Scientist: Which surface of the target, a DprA winged helix domain-containing protein from Rhizobiaceae, does this nanobody cover?

The target sequence is MDRFAETEIALLERLRSLKASPDMSINLLDIHAPLDAAGFSTDEVTAVLNALEQDKIAAFIPGRRLLILKELPEA

The starting nanobody is QVQLQESGGGLVQAGGSLRLSCKASGIISSIILTTWYRQAPGKERELVALINDEGETMTVDSVKGRFTISRDNVQNTVYLEMNNLKPEDTAVYYCNAQLYDGRTHYWGQGTQVTVSS

Predicted complex (target, then binder):
Amino acid sequence: MDRFAETEIALLERLRSLKASPDMSINLLDIHAPLDAAGFSTDEVTAVLNALEQDKIAAFIPGRRLLILKELPEA
Amino acid sequence: QVQLQESGGGLVQAGGSLRLSCKASGIISSIILTTWYRQAPGKERELVALINDEGETMTVDSVKGRFTISRDNVQNTVYLEMNNLKPEDTAVYYCNAQLYDGRTHYWGQGTQVTVSS
């Protein structure tokens, strides 16, 4: 499993622990800080977040927040 | 507690303009994000535009240059100015106000926008 896939699994687990659901927004620090502590850099996590945005699952919005647009992919 | 009332929808010819209003009442000082969504028949609800408590805005690419979001802090009203309307803009438009926790949110009941060709 490549690093992007490992980071994706970790990110989705973090979002599920936050109970992320459509129309909820999340402070990016609540995403990045725990994942950085688990060894996933901001750049690595941002790459996966960009992929979620391209797929219309989430959107970066002003104020350093992520808006959830659709139900997360299942693990 | 926050209550939202949308208004300003209606029937308009393609190329026309409408201004939607989302008036907030209640305990509104905790609102950090006001978002306009829309939902056309048989489609999923989609993001249109948003404004945060610092006045920063975002609009999605499909409406960029045609729609503008703004806020009047005296009237506690968020506006969506829609210009050069197209038939694909036909939908029920909903406003959503979200509190600081990112979870607590309130919905209006929606306002219909119909754009005829």
């Amino acid at each position: 499993m490549d690093r992007f896939a490992e980071t994706e699994i970790a990110l989705l687990e973090r979002l599920r622990s936050l109970k992320a659901s459509p129309d909820m927004s999340i402070n990016l620090l609540d995403i990045h800080a725990p994942l950085d502590a688990a060894g996933f850099s901001t750049d690595e996590v941002t790459a996966v977040l960009n992929a979620l945005e391209q797929d219309k699952i989430a959107a970066f919005i002003p104020g350093r927040r992520l808006l959830i647009l659709k139900e997360l992919p299942e693990a | 507690q926050v209550q939202l009332q949308e208004s300003g929808g209606g029937l308009v010819q393609a190329g026309g303009s409408l201004r939607l209003s989302c008036k907030a009442s209640g305990i509104i000082s905790s609102i950090i994000l006001t978002t306009w969504y829309r939902q056309a028949p048989g489609k999923e609800r989609e993001l249109v535009a948003l404004i945060n408590d610092e006045g920063e805005t975002m609009t999605v690419d499909s409406v960029k240059g045609r729609f503008t979001i703004s806020r009047d802090n005296v009237q506690n009203t968020v506006y969506l100015e829609m210009n050069n309307l197209k038939p694909e803009d036909t939908a029920v438009y909903y406003c959503n106000a979200q509190l600081y926790d990112g979870r607590t949110h309130y919905w209006g009941q929606g306002t219909q926008v119909t754009v005829s060709s």

Colleague: It lies across short strands and their adjoining loops. Its CDR3 meets target D23 to S25, CDR1 and CDR2 cover target I61, P62 and R65, and the framework reaches target D23, L67 and L69. Numbering is sequential along each chain, with no antibody scheme. All structures and outcomes here are computed predictions, untested by experiment.

Scientist: What does G102Q do in the binder's CDR3?

Colleague: It is predicted to impair binding. Glycine makes a backbone-to-backbone hydrogen bond with target S25. Glutamine instead bonds to target R65 and the backbone of N27, while binder I32 loses R65 and binder Q98 loses the target's D23 backbone. The new bonds apparently don't repay those losses.

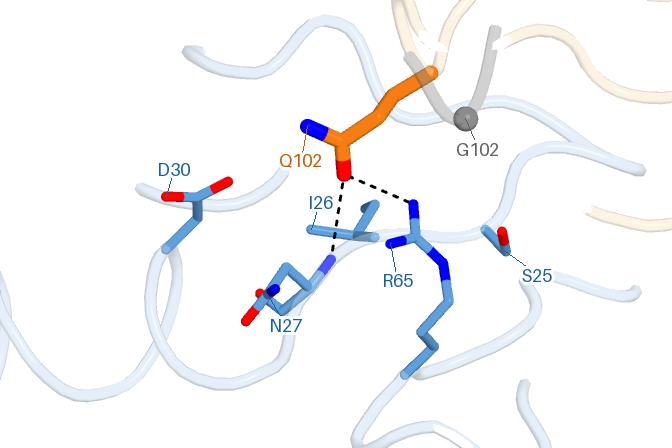
G102Q with target S25, I26, N27, D30 and R65, showing the old side chain in gray, the new one in orange and target residues in blue. In every panel, a dashed line is a polar contact in that particular model; the text counts only contacts that most of the models share.

Scientist: And N52V, in CDR2?

Colleague: The modelled interaction gets weaker. Asparagine only grazes target P62 and G63, whereas valine rests against P62. That added nonpolar contact doesn't explain the decline.

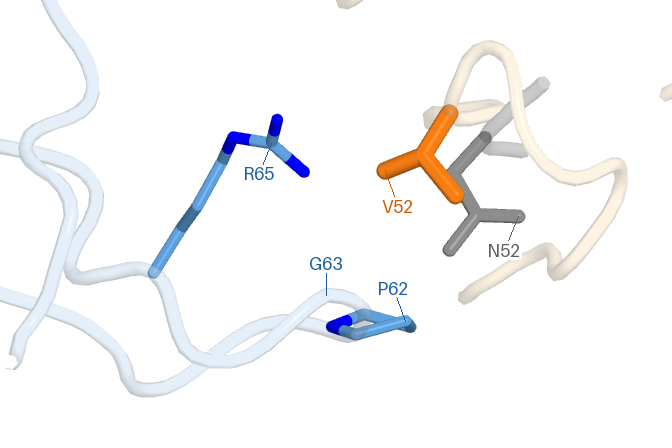
N52V with target P62, G63 and R65.

Scientist: How does Y100D fare in CDR3?

Colleague: It is predicted to be harmless. Tyrosine merely brushes target R65, and aspartate holds no lasting contact despite its opposite charge. Binder Y37 gains contact with target D23, while binder Q98 and G102 lose their bonds to the backbones of D23 and S25. The starting design remains the running best.

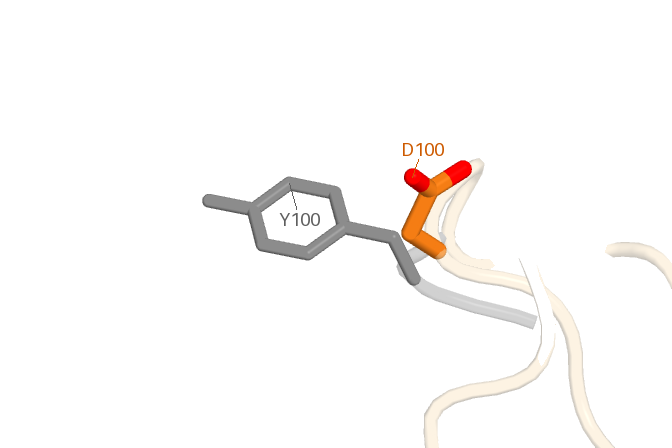
Y100D, with no target residue near enough to draw.

Scientist: What about D101Y next door?

Colleague: That mutation is predicted to be harmful. Neither residue steadily touches the target, but the same Q98 and G102 bonds disappear. An altered loop shape may be responsible, though Y100D loses those bonds without a penalty.

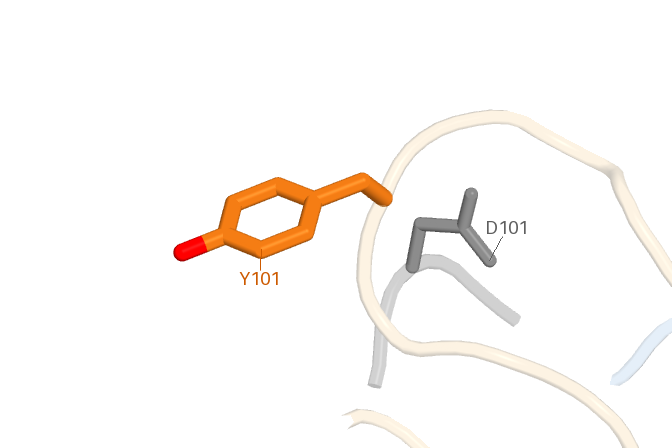
D101Y, with no target residue near enough to draw.

Scientist: Suppose CDR3 takes R103W.

Colleague: Predicted binding suffers. Arginine hydrogen-bonds to the backbone of target L18 and lies against M24. Tryptophan can't be placed confidently, so I can only infer that a rigid ring poorly replaces that long, flexible donor.

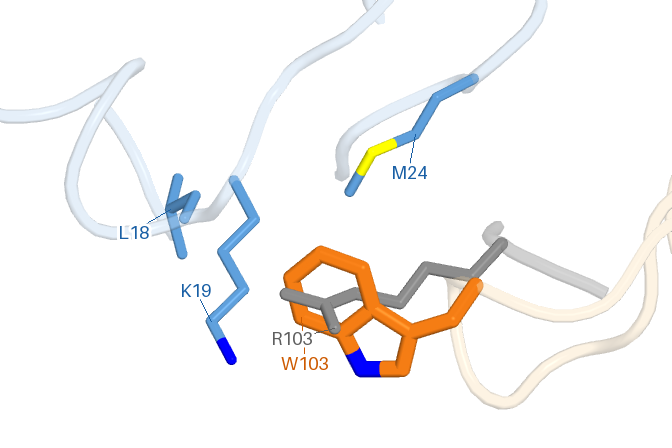
R103W with target L18, K19 and M24.

Scientist: What happens with Q98H, also in CDR3?

Colleague: It weakens the modelled interaction. Glutamine bonds to target S25 and to the backbones of D23 and S25. Histidine loses the S25 backbone bond, keeps the others and presses against M24 and S25. The slimmer amide probably fits this strand better.

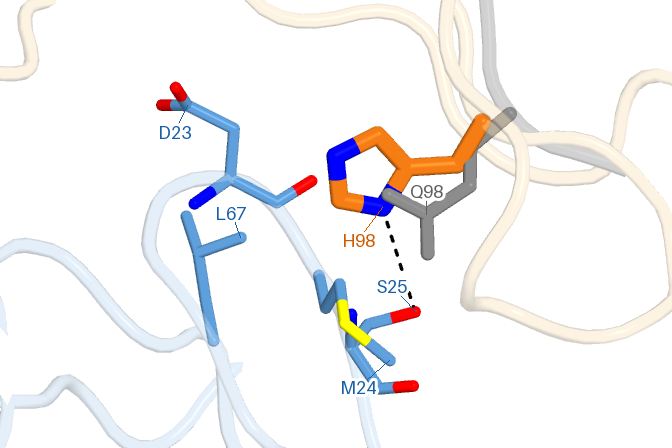
Q98H with target D23, M24, S25 and L67.

Scientist: And Y100H?

Colleague: It is predicted to improve binding, and this variant becomes the running best. Histidine just skims target R65, as tyrosine does, so the contacts leave the gain unexplained.

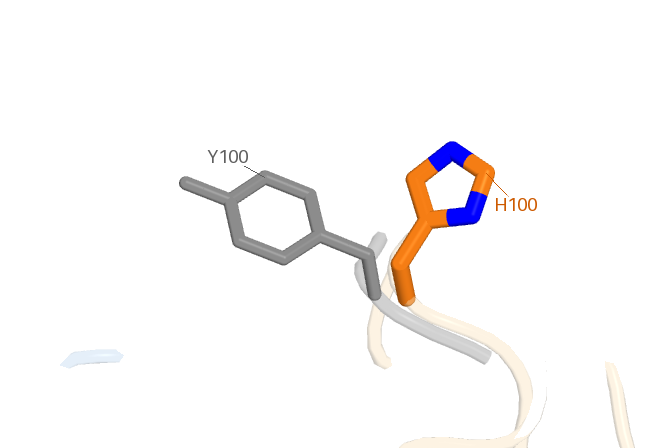
Y100H, with no target residue near enough to draw.

Scientist: What does I32M in CDR1 do on that background?

Colleague: The modelled interaction gets stronger, so M32 joins H100 in the running best. Both isoleucine and methionine lie against target R65, although binder M58 now loses target I61. A flexible, unbranched side chain may settle more easily along the arginine's hydrocarbon stem.

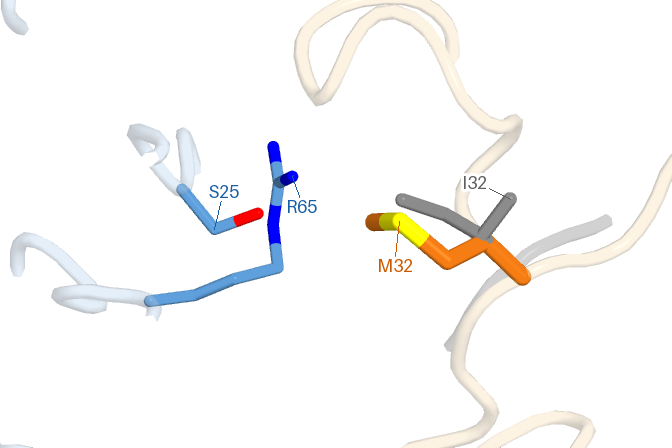
I32M with target S25 and R65.

Scientist: How about Q98R?

Colleague: It is predicted to impair binding severely. In the running best, glutamine bonds to target S25 and the D23 backbone, but the arginine variant has no reliable pose. Taken with histidine, this suggests the site prefers a modest, neutral amide, even with an acidic residue nearby.

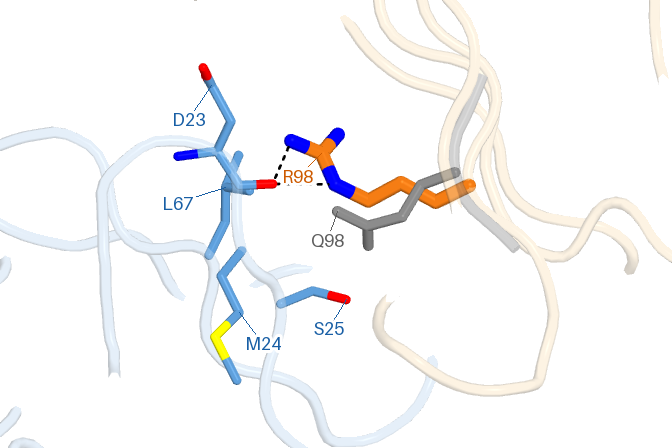
Q98R with target D23, M24, S25 and L67.

Scientist: What comes of H105N in CDR3?

Colleague: The modelled interaction becomes much stronger, and the running best now carries M32, H100 and N105. By this stage histidine makes only glancing contact with target D23, whereas asparagine hydrogen-bonds to its backbone. The short amide seems to have the right reach for that strand.

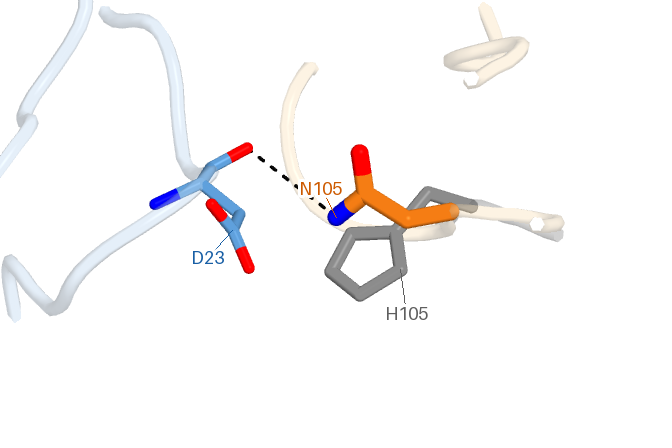
H105N with target D23.

Scientist: Does L33N in CDR1 change anything?

Colleague: Predicted binding stays about level, so the running best keeps leucine. Leucine sits against target I61, while asparagine only brushes I61 and S25. That hydrophobic contact appears dispensable.

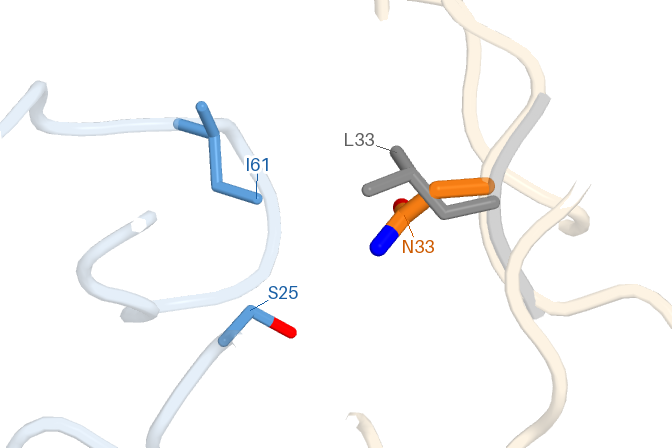
L33N with target S25 and I61.

Scientist: And E56G in CDR2?

Colleague: It is predicted to be harmless, with no gain to carry forward. Glutamate leans on target P62 and glycine hardly reaches it, so the side chain seems to contribute little.

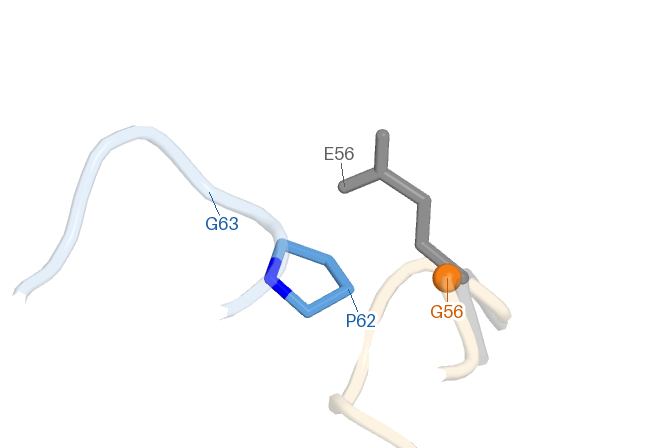
E56G with target P62 and G63.

Scientist: What about E56I?

Colleague: That is predicted to be very harmful. Glutamate's contact with target P62 gives way to an uncertain pose. Since glycine is tolerated, losing the acid is an unlikely cause. Isoleucine's branching next to the backbone may suit this loop badly.

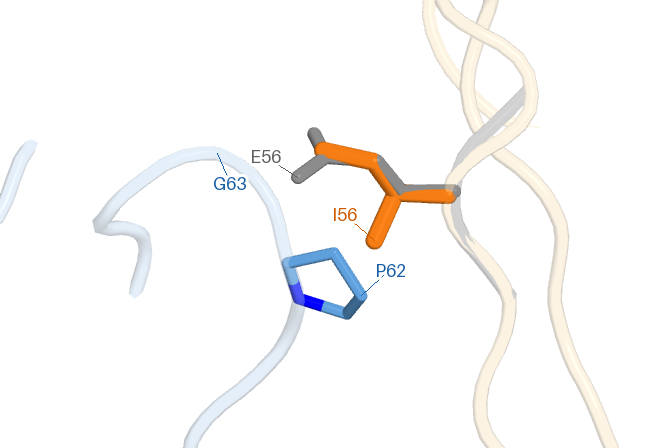
E56I laid onto the earlier design's pose, with target P62 and G63.

Scientist: How does L50W do in CDR2?

Colleague: The modelled interaction gets far weaker. Both residues cover target I61 and P62, but binder L47 loses target L67 and binder M58 loses P62. Binder H100 gains a backbone hydrogen bond to target R65, and binder N105 nestles against D23. The large ring plausibly shifts the binder and disrupts the surrounding hydrophobic fit.

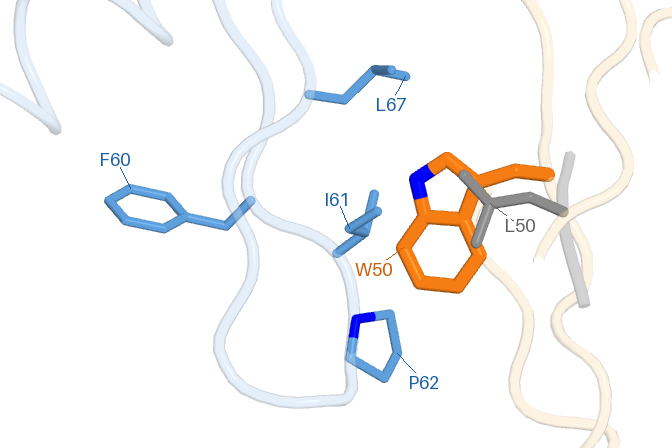
L50W with target F60, I61, P62 and L67.

Scientist: And T57I in the same loop?

Colleague: Predicted binding is essentially unchanged, and threonine stays. Either residue only skirts target P62, so extra hydrophobicity probably has little to work with.

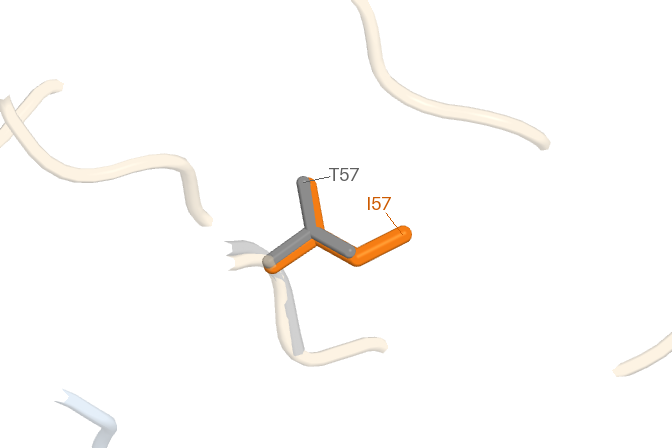
T57I, with no target residue near enough to draw.

Scientist: What does L33T do?

Colleague: It too is predicted to be harmless, leaving the running best as it is. Threonine gives up leucine's contact with target I61 and finds no steady replacement. As with asparagine, the interface seems to manage without it.

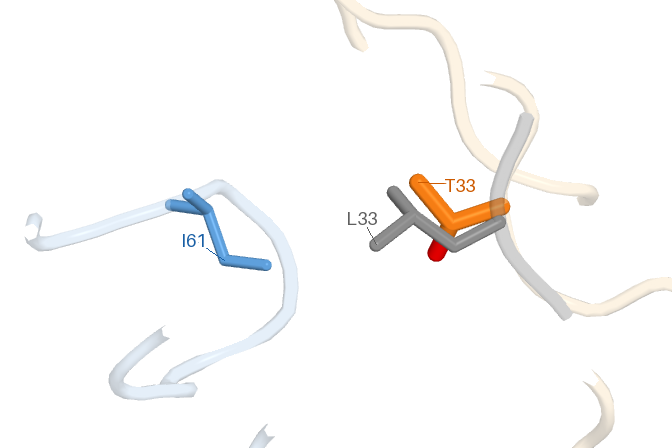
L33T with target I61.

Scientist: And G102F?

Colleague: It is predicted to impair binding sharply. Phenylalanine keeps glycine's backbone bond to target S25 and lies against R65, but binder M32 loses R65 and binder L47 loses target L67. Both glutamine and phenylalanine here take over R65 from binder position 32, which suggests that glycine leaves needed room.

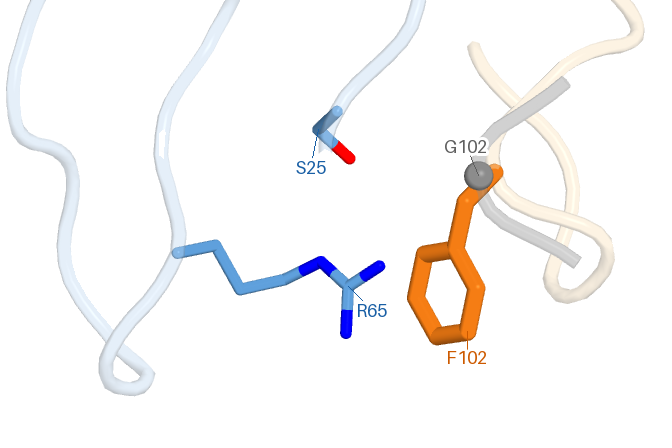
G102F with target S25 and R65.

Scientist: Which design comes out best overall?

Colleague: The variant combining I32M, Y100H and H105N, which is predicted to bind far better than the start and has a confidently modelled interface.

Its sequence is QVQLQESGGGLVQAGGSLRLSCKASGIISSIMLTTWYRQAPGKERELVALINDEGETMTVDSVKGRFTISRDNVQNTVYLEMNNLKPEDTAVYYCNAQLHDGRTNYWGQGTQVTVSS

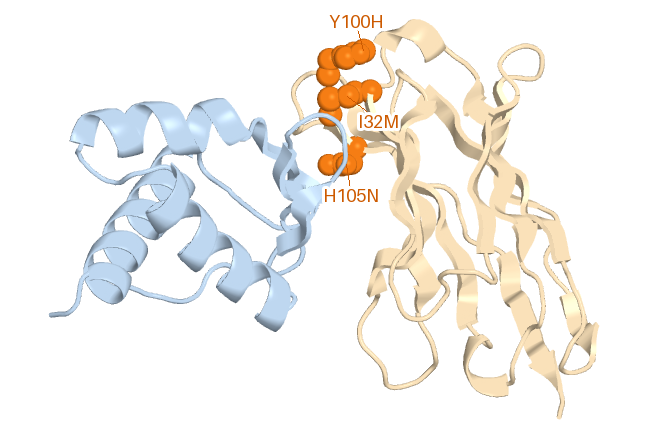
The whole final complex, with the target in pale blue, the binder in pale orange and side chains that differ from the start as orange spheres.

Scientist: So what does this target want from a binder?

Colleague: The predictions favor precise hydrogen bonding along the target's D23 to S25 strand. That means amides at binder Q98 and N105, glycine at 102 meeting S25 backbone to backbone, and R103 reaching past M24 to the L18 backbone. Histidine is favored at binder 100, for reasons the contacts don't reveal.

Beside that, they favor moderately sized hydrophobic side chains, with binder M32 against target R65 and binder L50 over I61 and P62. The final model also sets binder L47 on target L67, M58 on P62 and W107 on D23, with salt bridges from binder R45 to target D23 and binder E44 to target K70, though no variant tests those binder positions.

Binder positions 33 and 57 tolerate the substitutions tried, and 56 accepts glycine. The predictions argue against aromatic rings at 50, 101, 102 and 103, glutamine at 102, histidine or arginine at 98, valine at 52 and isoleucine at 56. Added contact often comes with weaker predicted binding here, especially when it displaces a neighbor.